# Reading a minibinder's interface with a PadR regulator

The starting design is an 84-residue minibinder that sits against its target mainly through helix 2, with helix 4 alongside and a small contact from helix 1. The target is a PadR N-terminal domain-containing transcription regulator from Bacillales.

Target sequence: MSIRSQLLKGILDGCVLAVIEKEPVYGYILSKKLQQIGLQEISEGTLYPVLLRLQKNGWIHGEMRPSDSGPSRKYYELTEKGKSALDEITTEWQQIAAPVQLLLKGRSEDA

Starting design: SNLPKATPAEFEEVLRDIRTGPPEEMFDILLVIHDKPYTAAQLRRLLAAAEEKYAREGGTDETIAFLIKILKEFIAEAEAEEAQ

Every structure and effect described here comes from a model's prediction of the interface, not from measurement. Each round makes replacements in the reference, the best design so far. Target residues are always labelled as such, and all others belong to the binder.

## Helix 2 and its neighbour, helix 4

Round 1. Glu24 rests on target Tyr28, while Asp28 touches target Tyr26 and Gly27 and hydrogen-bonds to the backbone of target Gly27 and Tyr28. What does E24S/D28S do?

Result: By the model, binding becomes far less likely. Ser24 keeps its contact, and Ser28 keeps the hydrogen bonds but loses the packing. Hydrogen bonding alone seems insufficient, and the lost negative charges may matter.

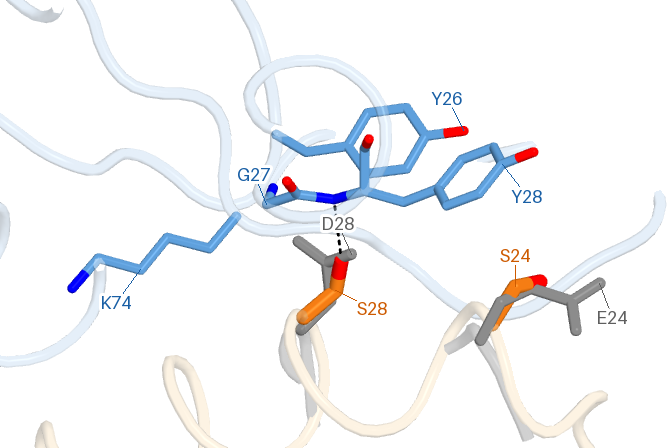
D28S/E24S near target Tyr26, Gly27 and Tyr28, with old side chains gray, new ones orange and target residues blue. Each close-up shows one of several predicted models, with close polar atoms joined by dashes; the description keeps to bonds found in a majority of the models.

Round 2. Phe66 covers target Glu44, Gly45 and Tyr48, and Phe74 grazes that tyrosine. How does F66S/F74L fare?

Result: The variant is much less likely to bind in the model. Neither new residue holds a contact, and Asp28 and Thr63 lose some packing. Serine is probably too small to cover this patch.

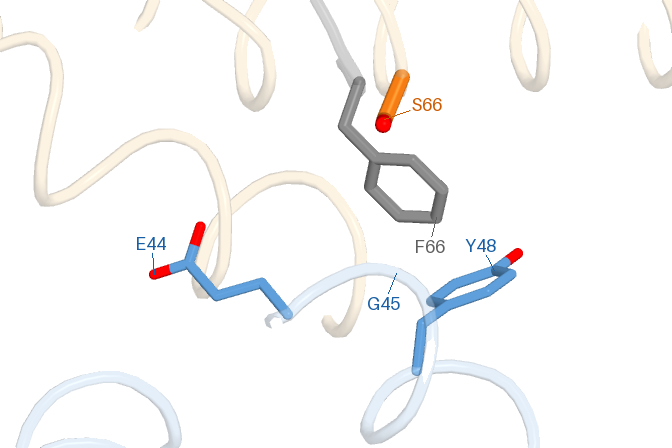
F66S beside target Glu44, Gly45 and Tyr48.

Round 3. Val32 meets target Met64, and Ile70 meets target Tyr48. What follows from shortening both with V32A/I70V?

Result: The predicted chance of binding is about the same, so the reference stays. Both contacts survive, Glu25 reaches target Pro71, and the Leu31 backbone hydrogen-bonds to target Lys74. Smaller nonpolar groups appear adequate here.

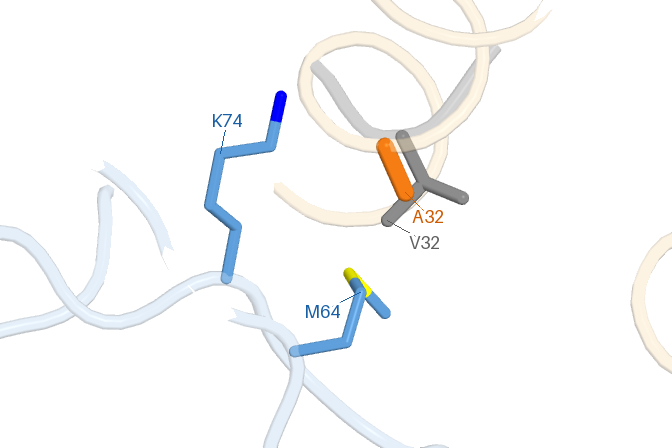
V32A with target Met64 and Lys74.

Round 4. His34 touches target Leu52, while Asp35 hydrogen-bonds to target Gln55 and forms a salt bridge with target Lys74. What is the effect of H34F/D35Q?

Result: The model finds binding far less likely. Phe34 still meets the leucine and Gln35 keeps the hydrogen bond, but the salt bridge disappears. Lost charge pairing is a plausible cause, though the larger ring may contribute.

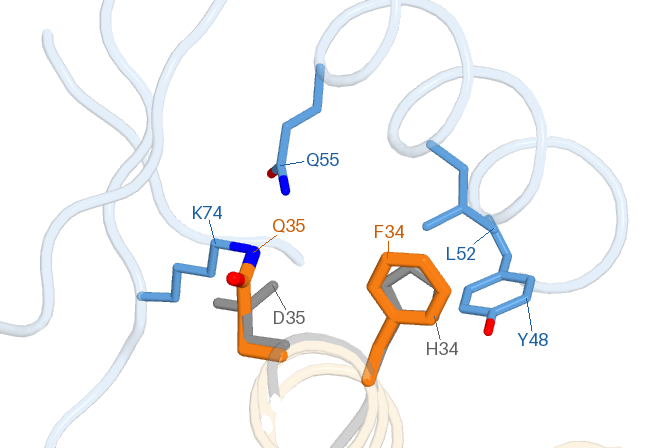
D35Q/H34F near target Leu52, Gln55 and Lys74.

## Along the face of helix 2

Round 5. Phe27 nestles among target Gly27, Glu44, Leu47, Tyr48 and Leu51, next to the backbone hydrogen bonds made by Asp28. What happens with F27N/D28S?

Result: This design is far less likely to bind, by the model, which cannot place it reliably. A small polar amide is presumably a poor substitute for a ring in this largely nonpolar site, although Asp28 changes too.

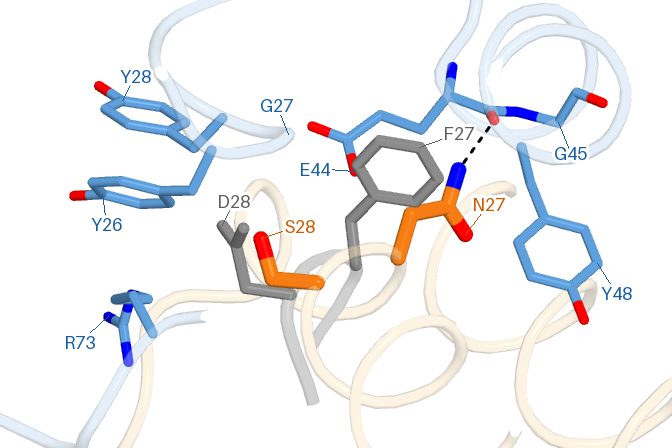
F27N/D28S among target Gly27, Tyr28, Glu44 and Tyr48.

Round 6. Glu25 forms a salt bridge with target Arg73, and Phe74 brushes target Tyr48. How does E25K/F74L compare?

Result: Binding is predicted to be less likely. Lys25 lies against target Pro71 and Arg73, and Leu74 makes no lasting contact. Repulsion between lysine and arginine may explain the decline.

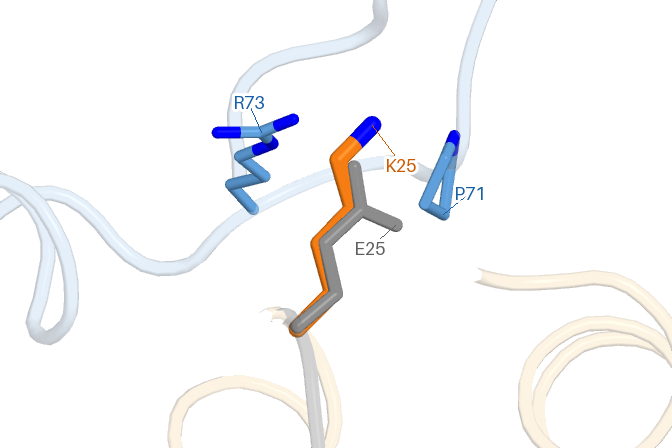
E25K beside target Pro71 and Arg73.

Round 7. His34 contacts target Leu52, Asp35 target Gln55 and Lys74, Thr63 target Glu44, and Ile70 target Tyr48. What comes of H34M/D35E/T63K/I70L?

Result: The model judges this variant less likely to bind. Met34 shifts to target Tyr48, which Leu70 also touches. Glu35 preserves the salt bridge, but the hydrogen bonds to target Gln55 and Glu44 vanish, which may account for the cost.

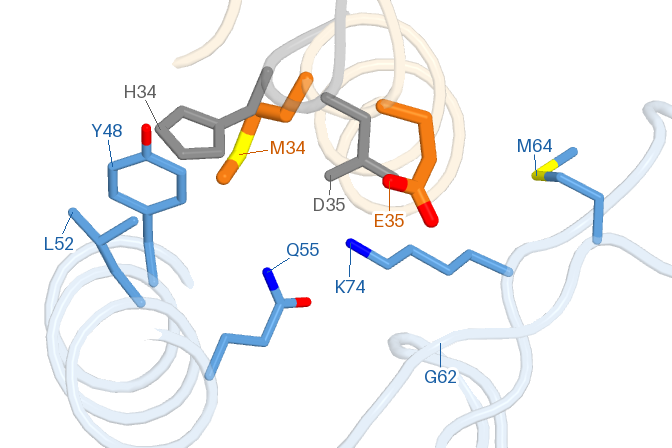
D35E/H34M near target Tyr48, Leu52, Gln55 and Lys74.

Round 8. Glu25 pairs with target Arg73, and Asp28 holds the backbone of target Gly27 and Tyr28. What does E25D/D28H change?

Result: The modelled likelihood of binding falls sharply, and no dependable arrangement emerges. Asp25 retains its negative charge, so the bulkier, mostly neutral His28 is the likelier cause.

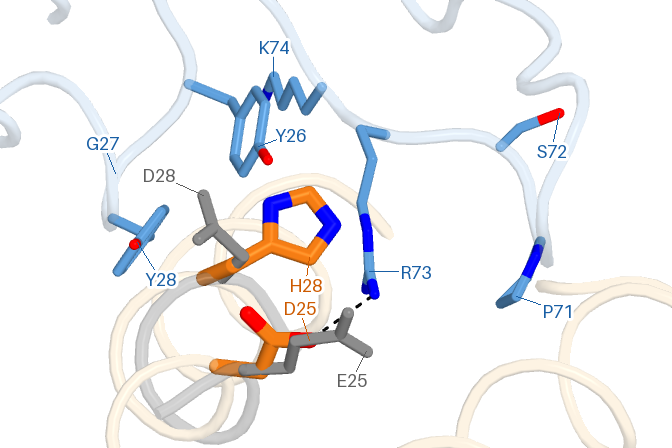
D28H/E25D with target Gly27, Tyr28 and Arg73.

Round 9. Glu24 and Asp28 both engage target Tyr28, Asp35 pairs with target Lys74, and Ile70 touches target Tyr48. Where does E24K/D28S/D35S/I70N lead?

Result: Binding is far less likely by the model, and the binder's placement is uncertain. Removing three acidic groups probably undermines the polar contacts of helix 2, but no single replacement can be blamed.

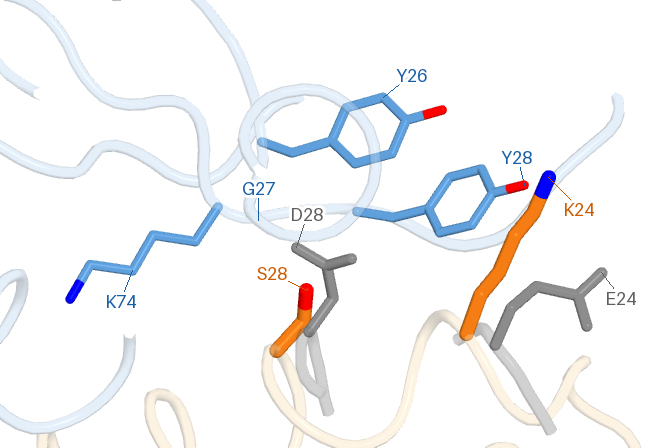
D28S/E24K, overlaid on the reference's pose, near target Tyr26, Gly27 and Tyr28.

Round 10. Glu24 leans on target Tyr28, and Glu25 pairs with target Arg73. What about E24L/E25K?

Result: The pair is predicted to be much less likely to bind, with no trustworthy pose. Lys25 may again repel the arginine. The drop exceeds that of round 6, suggesting that Leu24 adds a cost.

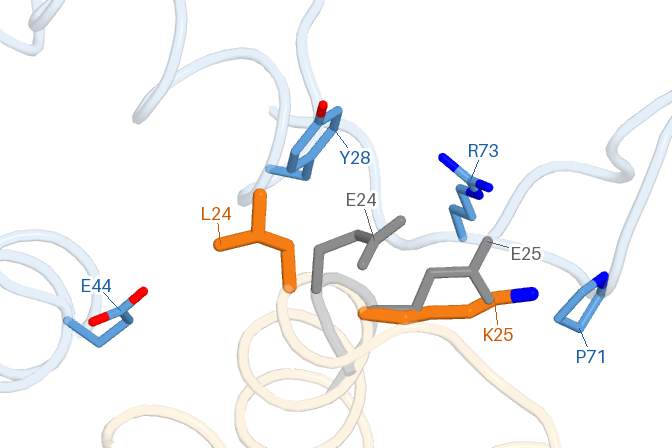
E25K/E24L near target Tyr28, Pro71 and Arg73.

## Around target Tyr48 and Met64

Round 11. Glu13 only skims target Ser72, while Ile70 rests on target Tyr48. What does E13S/I70M do?

Result: The model sees essentially no change in the chance of binding, and the starting design remains the reference. Ser13 has no stable partner and Met70 keeps the tyrosine contact, so position 70 appears tolerant of shape.

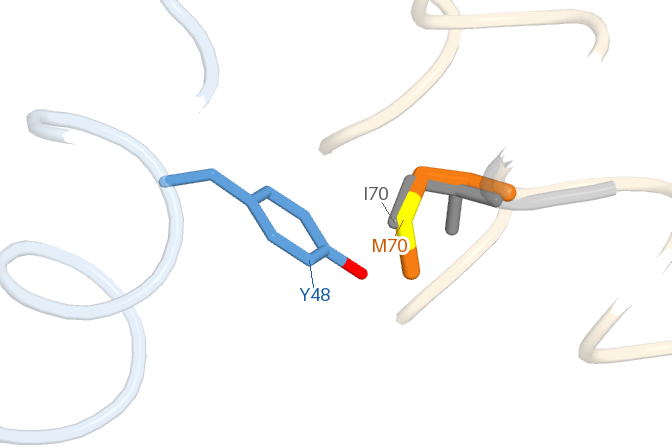
I70M beside target Tyr48.

Round 12. Glu24 touches target Tyr28, and Phe66 spans target Glu44, Gly45 and Tyr48. How does E24K/F66S fare?

Result: It is far less likely to bind, by the model. Lys24 keeps its contact, but Ser66 and Thr63 both disengage. New contacts from Glu25 to target Tyr28 and Asp28 to target Arg73 do not compensate. As in round 2, lost bulk at position 66 is a likely cause.

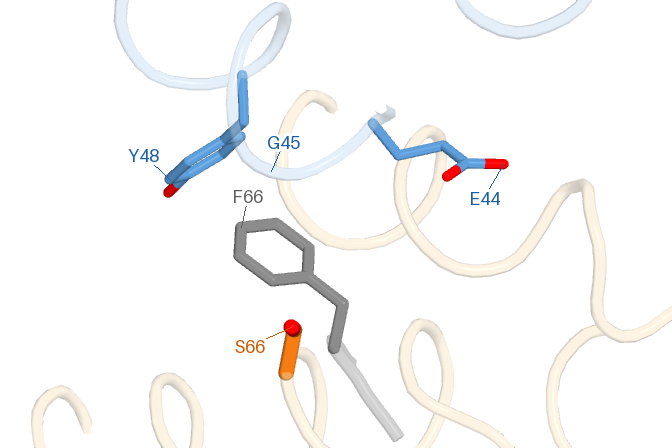
F66S with target Glu44, Gly45 and Tyr48.

Round 13. Glu24 and Asp28 engage target Tyr28, Leu30 touches target Tyr48, and Leu31 fits against target Tyr48, Leu51 and Tyr76. What follows from E24M/D28N/L30T/L31Q?

Result: Predicted binding becomes much less likely. Met24 and Thr30 keep their contacts, but Asn28 loses the backbone hydrogen bonds. Gln31 hydrogen-bonds to target Tyr76 while abandoning its other partners. Both polar anchoring and nonpolar packing seem to suffer.

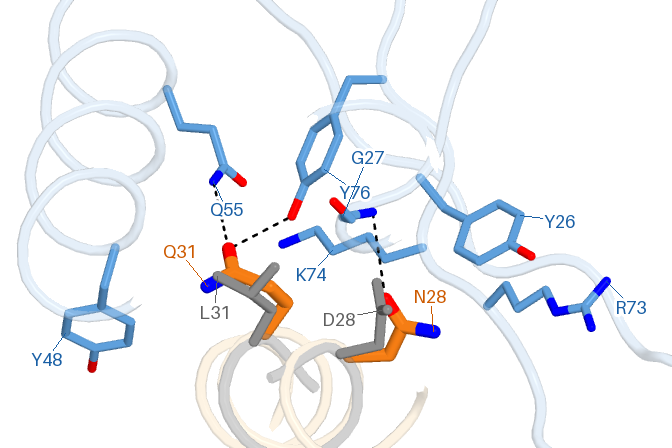
L31Q/D28N among target Tyr26, Gly27, Tyr48 and Tyr76.

Round 14. Asp17 touches target Pro71, Val32 target Met64 and Thr63 target Glu44, while Gln42 has no regular partner. What is the effect of D17N/V32I/Q42N/T63S?

Result: The design is more likely to bind, by the model, and becomes the reference. Asn17 and Ile32 keep their contacts, Asn42 makes none, and Ser63 retains the hydrogen bond without the packing. Glu25 also reaches target Pro71. The larger Ile32 may fit the methionine more fully, but its effect is not isolated.

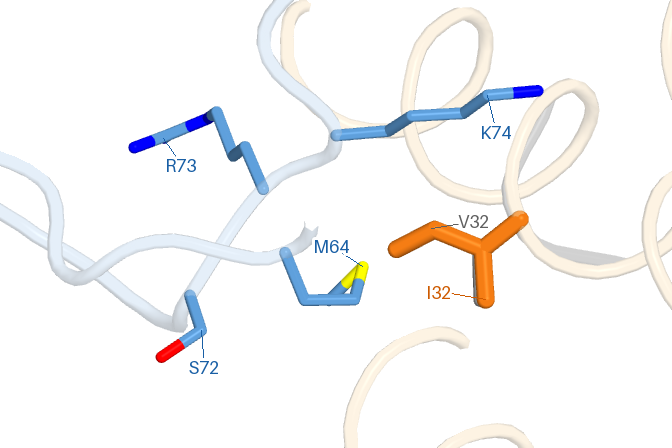
V32I near target Met64, Arg73 and Lys74.

## Around target Gly27, Tyr28 and Glu44

Round 15. Phe27 occupies the site lined by target Leu47, Tyr48 and Leu51, and Asp28 holds the backbone of target Gly27 and Tyr28. What happens with F27S/D28M?

Result: The model rates binding far less likely and settles on no convincing pose. Presumably serine cannot fill the ring's space, and methionine cannot reproduce the carboxylate's hydrogen bonds.

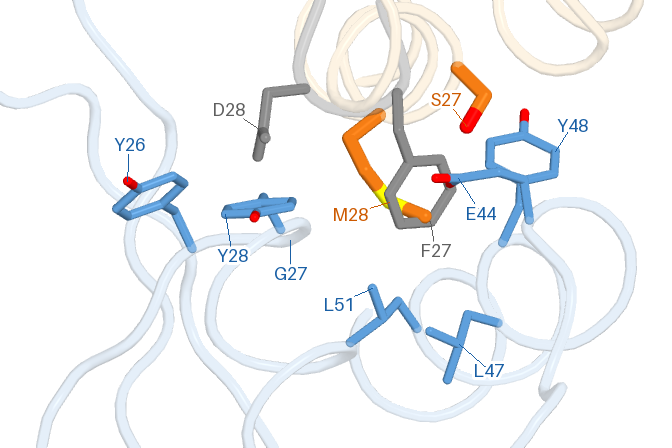
F27S/D28M among target Gly27, Tyr28, Leu47, Tyr48 and Leu51.

Round 16. Asp28 bonds to that same backbone, Ser63 and Phe66 meet target Glu44, and Phe66 and Ile70 meet target Tyr48. How does D28P/S63N/F66T/I70L compare?

Result: Binding is much less likely in the prediction, with the pose unresolved. Proline removes the carboxylate and may distort helix 2, while Thr66 offers less nonpolar surface.

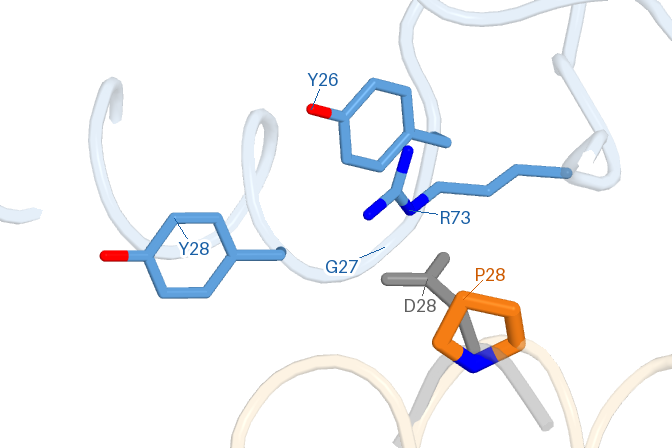
D28P, overlaid on the reference's pose, near target Tyr26, Gly27, Tyr28 and Arg73.

Round 17. Pro37 lies in a loop without a lasting target contact, and Phe66 covers target Glu44, Gly45 and Tyr48. What does P37K/F66L do?

Result: By the model, this variant is more likely to bind, and both replacements are carried forward. Leu66 keeps target Glu44 and Gly45 but leaves the tyrosine, and Lys37 finds no partner. An aromatic ring seems unnecessary at 66, though the contacts do not explain the gain.

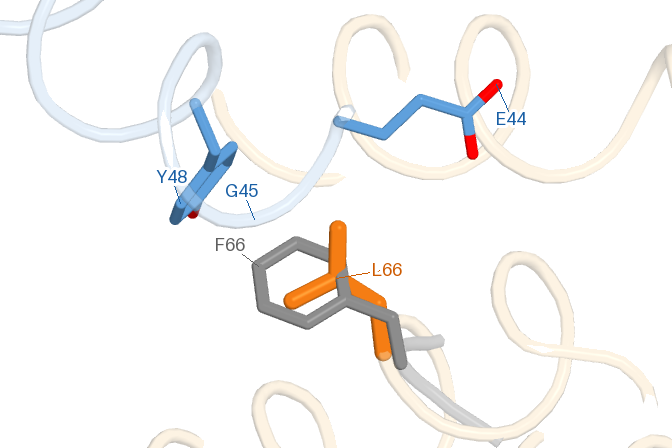
F66L beside target Glu44, Gly45 and Tyr48.

Round 18. Phe27 and Leu31 both press against target Tyr48 and Leu51, with Phe27 also beside target Glu44. What comes of F27R/L31M?

Result: The computed chance of binding drops steeply. Arg27 forms a salt bridge with target Glu44 and hydrogen-bonds to target Gly27 and Ser31, but loses target Leu51. Met31 keeps its packing, while Glu25 and Asp28 each lose some. The new polar bonds probably cannot repay the cost of burying a charge where the ring sat.

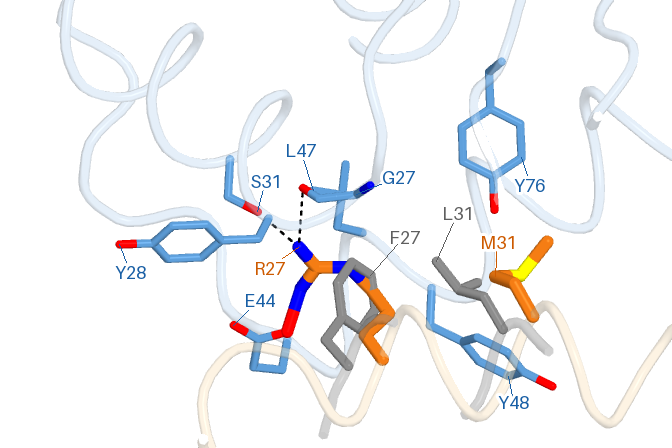
F27R/L31M among target Gly27, Ser31, Glu44, Tyr48 and Tyr76.

Round 19. Glu24 touches target Tyr28, Glu25 target Pro71 and Arg73, and Ile70 target Tyr48, while Glu57 has no consistent contact. Where does E24K/E25D/E57A/I70Q lead?

Result: The variant is about as likely to bind as the reference, by the model, and is not kept. Asp25 preserves the salt bridge, and Lys24 and Gln70 retain their tyrosine contacts, although Lys24 nears the like-charged target Arg73. This suggests that the other replacements drove the losses in rounds 9 and 12.

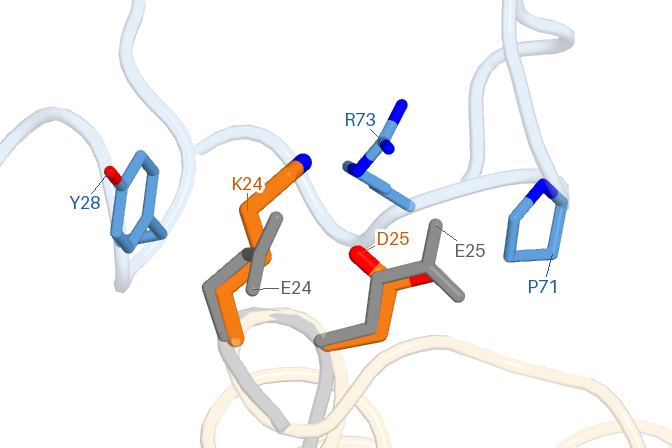
E25D/E24K near target Tyr28, Pro71 and Arg73.

## The whole interface

The best design comes from round 17 and carries D17N/V32I/P37K/Q42N/T63S/F66L. The model finds it far more likely to bind than the starting design and is confident of its interface.

Final design: SNLPKATPAEFEEVLRNIRTGPPEEMFDILLIIHDKKYTAANLRRLLAAAEEKYAREGGTDESIALLIKILKEFIAEAEAEEAQ

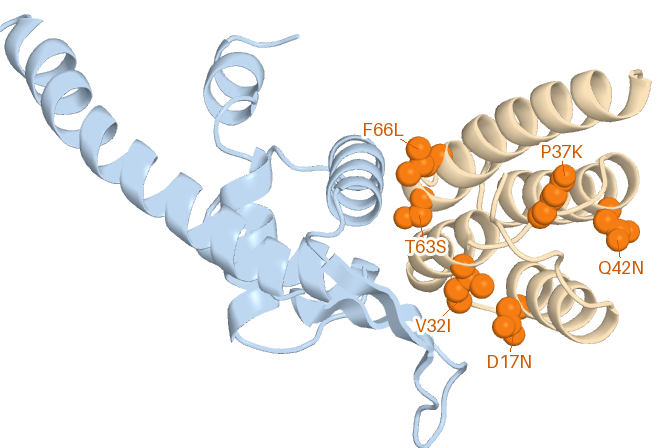
The final complex, with the target pale blue, the binder pale orange and side chains that differ from the start as orange spheres.

The predictions favor an interface carried by helix 2, with Phe27 and Leu31 forming a nonpolar core against target Tyr48 and Leu51. Around it, they favor Asp28 on the backbone of target Gly27 and Tyr28, an acid at 25 facing target Arg73, and Asp35 between target Gln55 and Lys74. On helix 4, they favor a hydroxyl at 63 for target Glu44 and a substantial nonpolar side chain, such as leucine, at 66. Position 32 accepts nonpolar residues of several sizes, and position 70 tolerates varied chemistry.

Because replacements come in groups, these preferences remain inferences. The predictions argue against polar or charged residues at 27, losing Asp28, lysine at 25, neutralizing position 35, and shrinking position 66 to serine.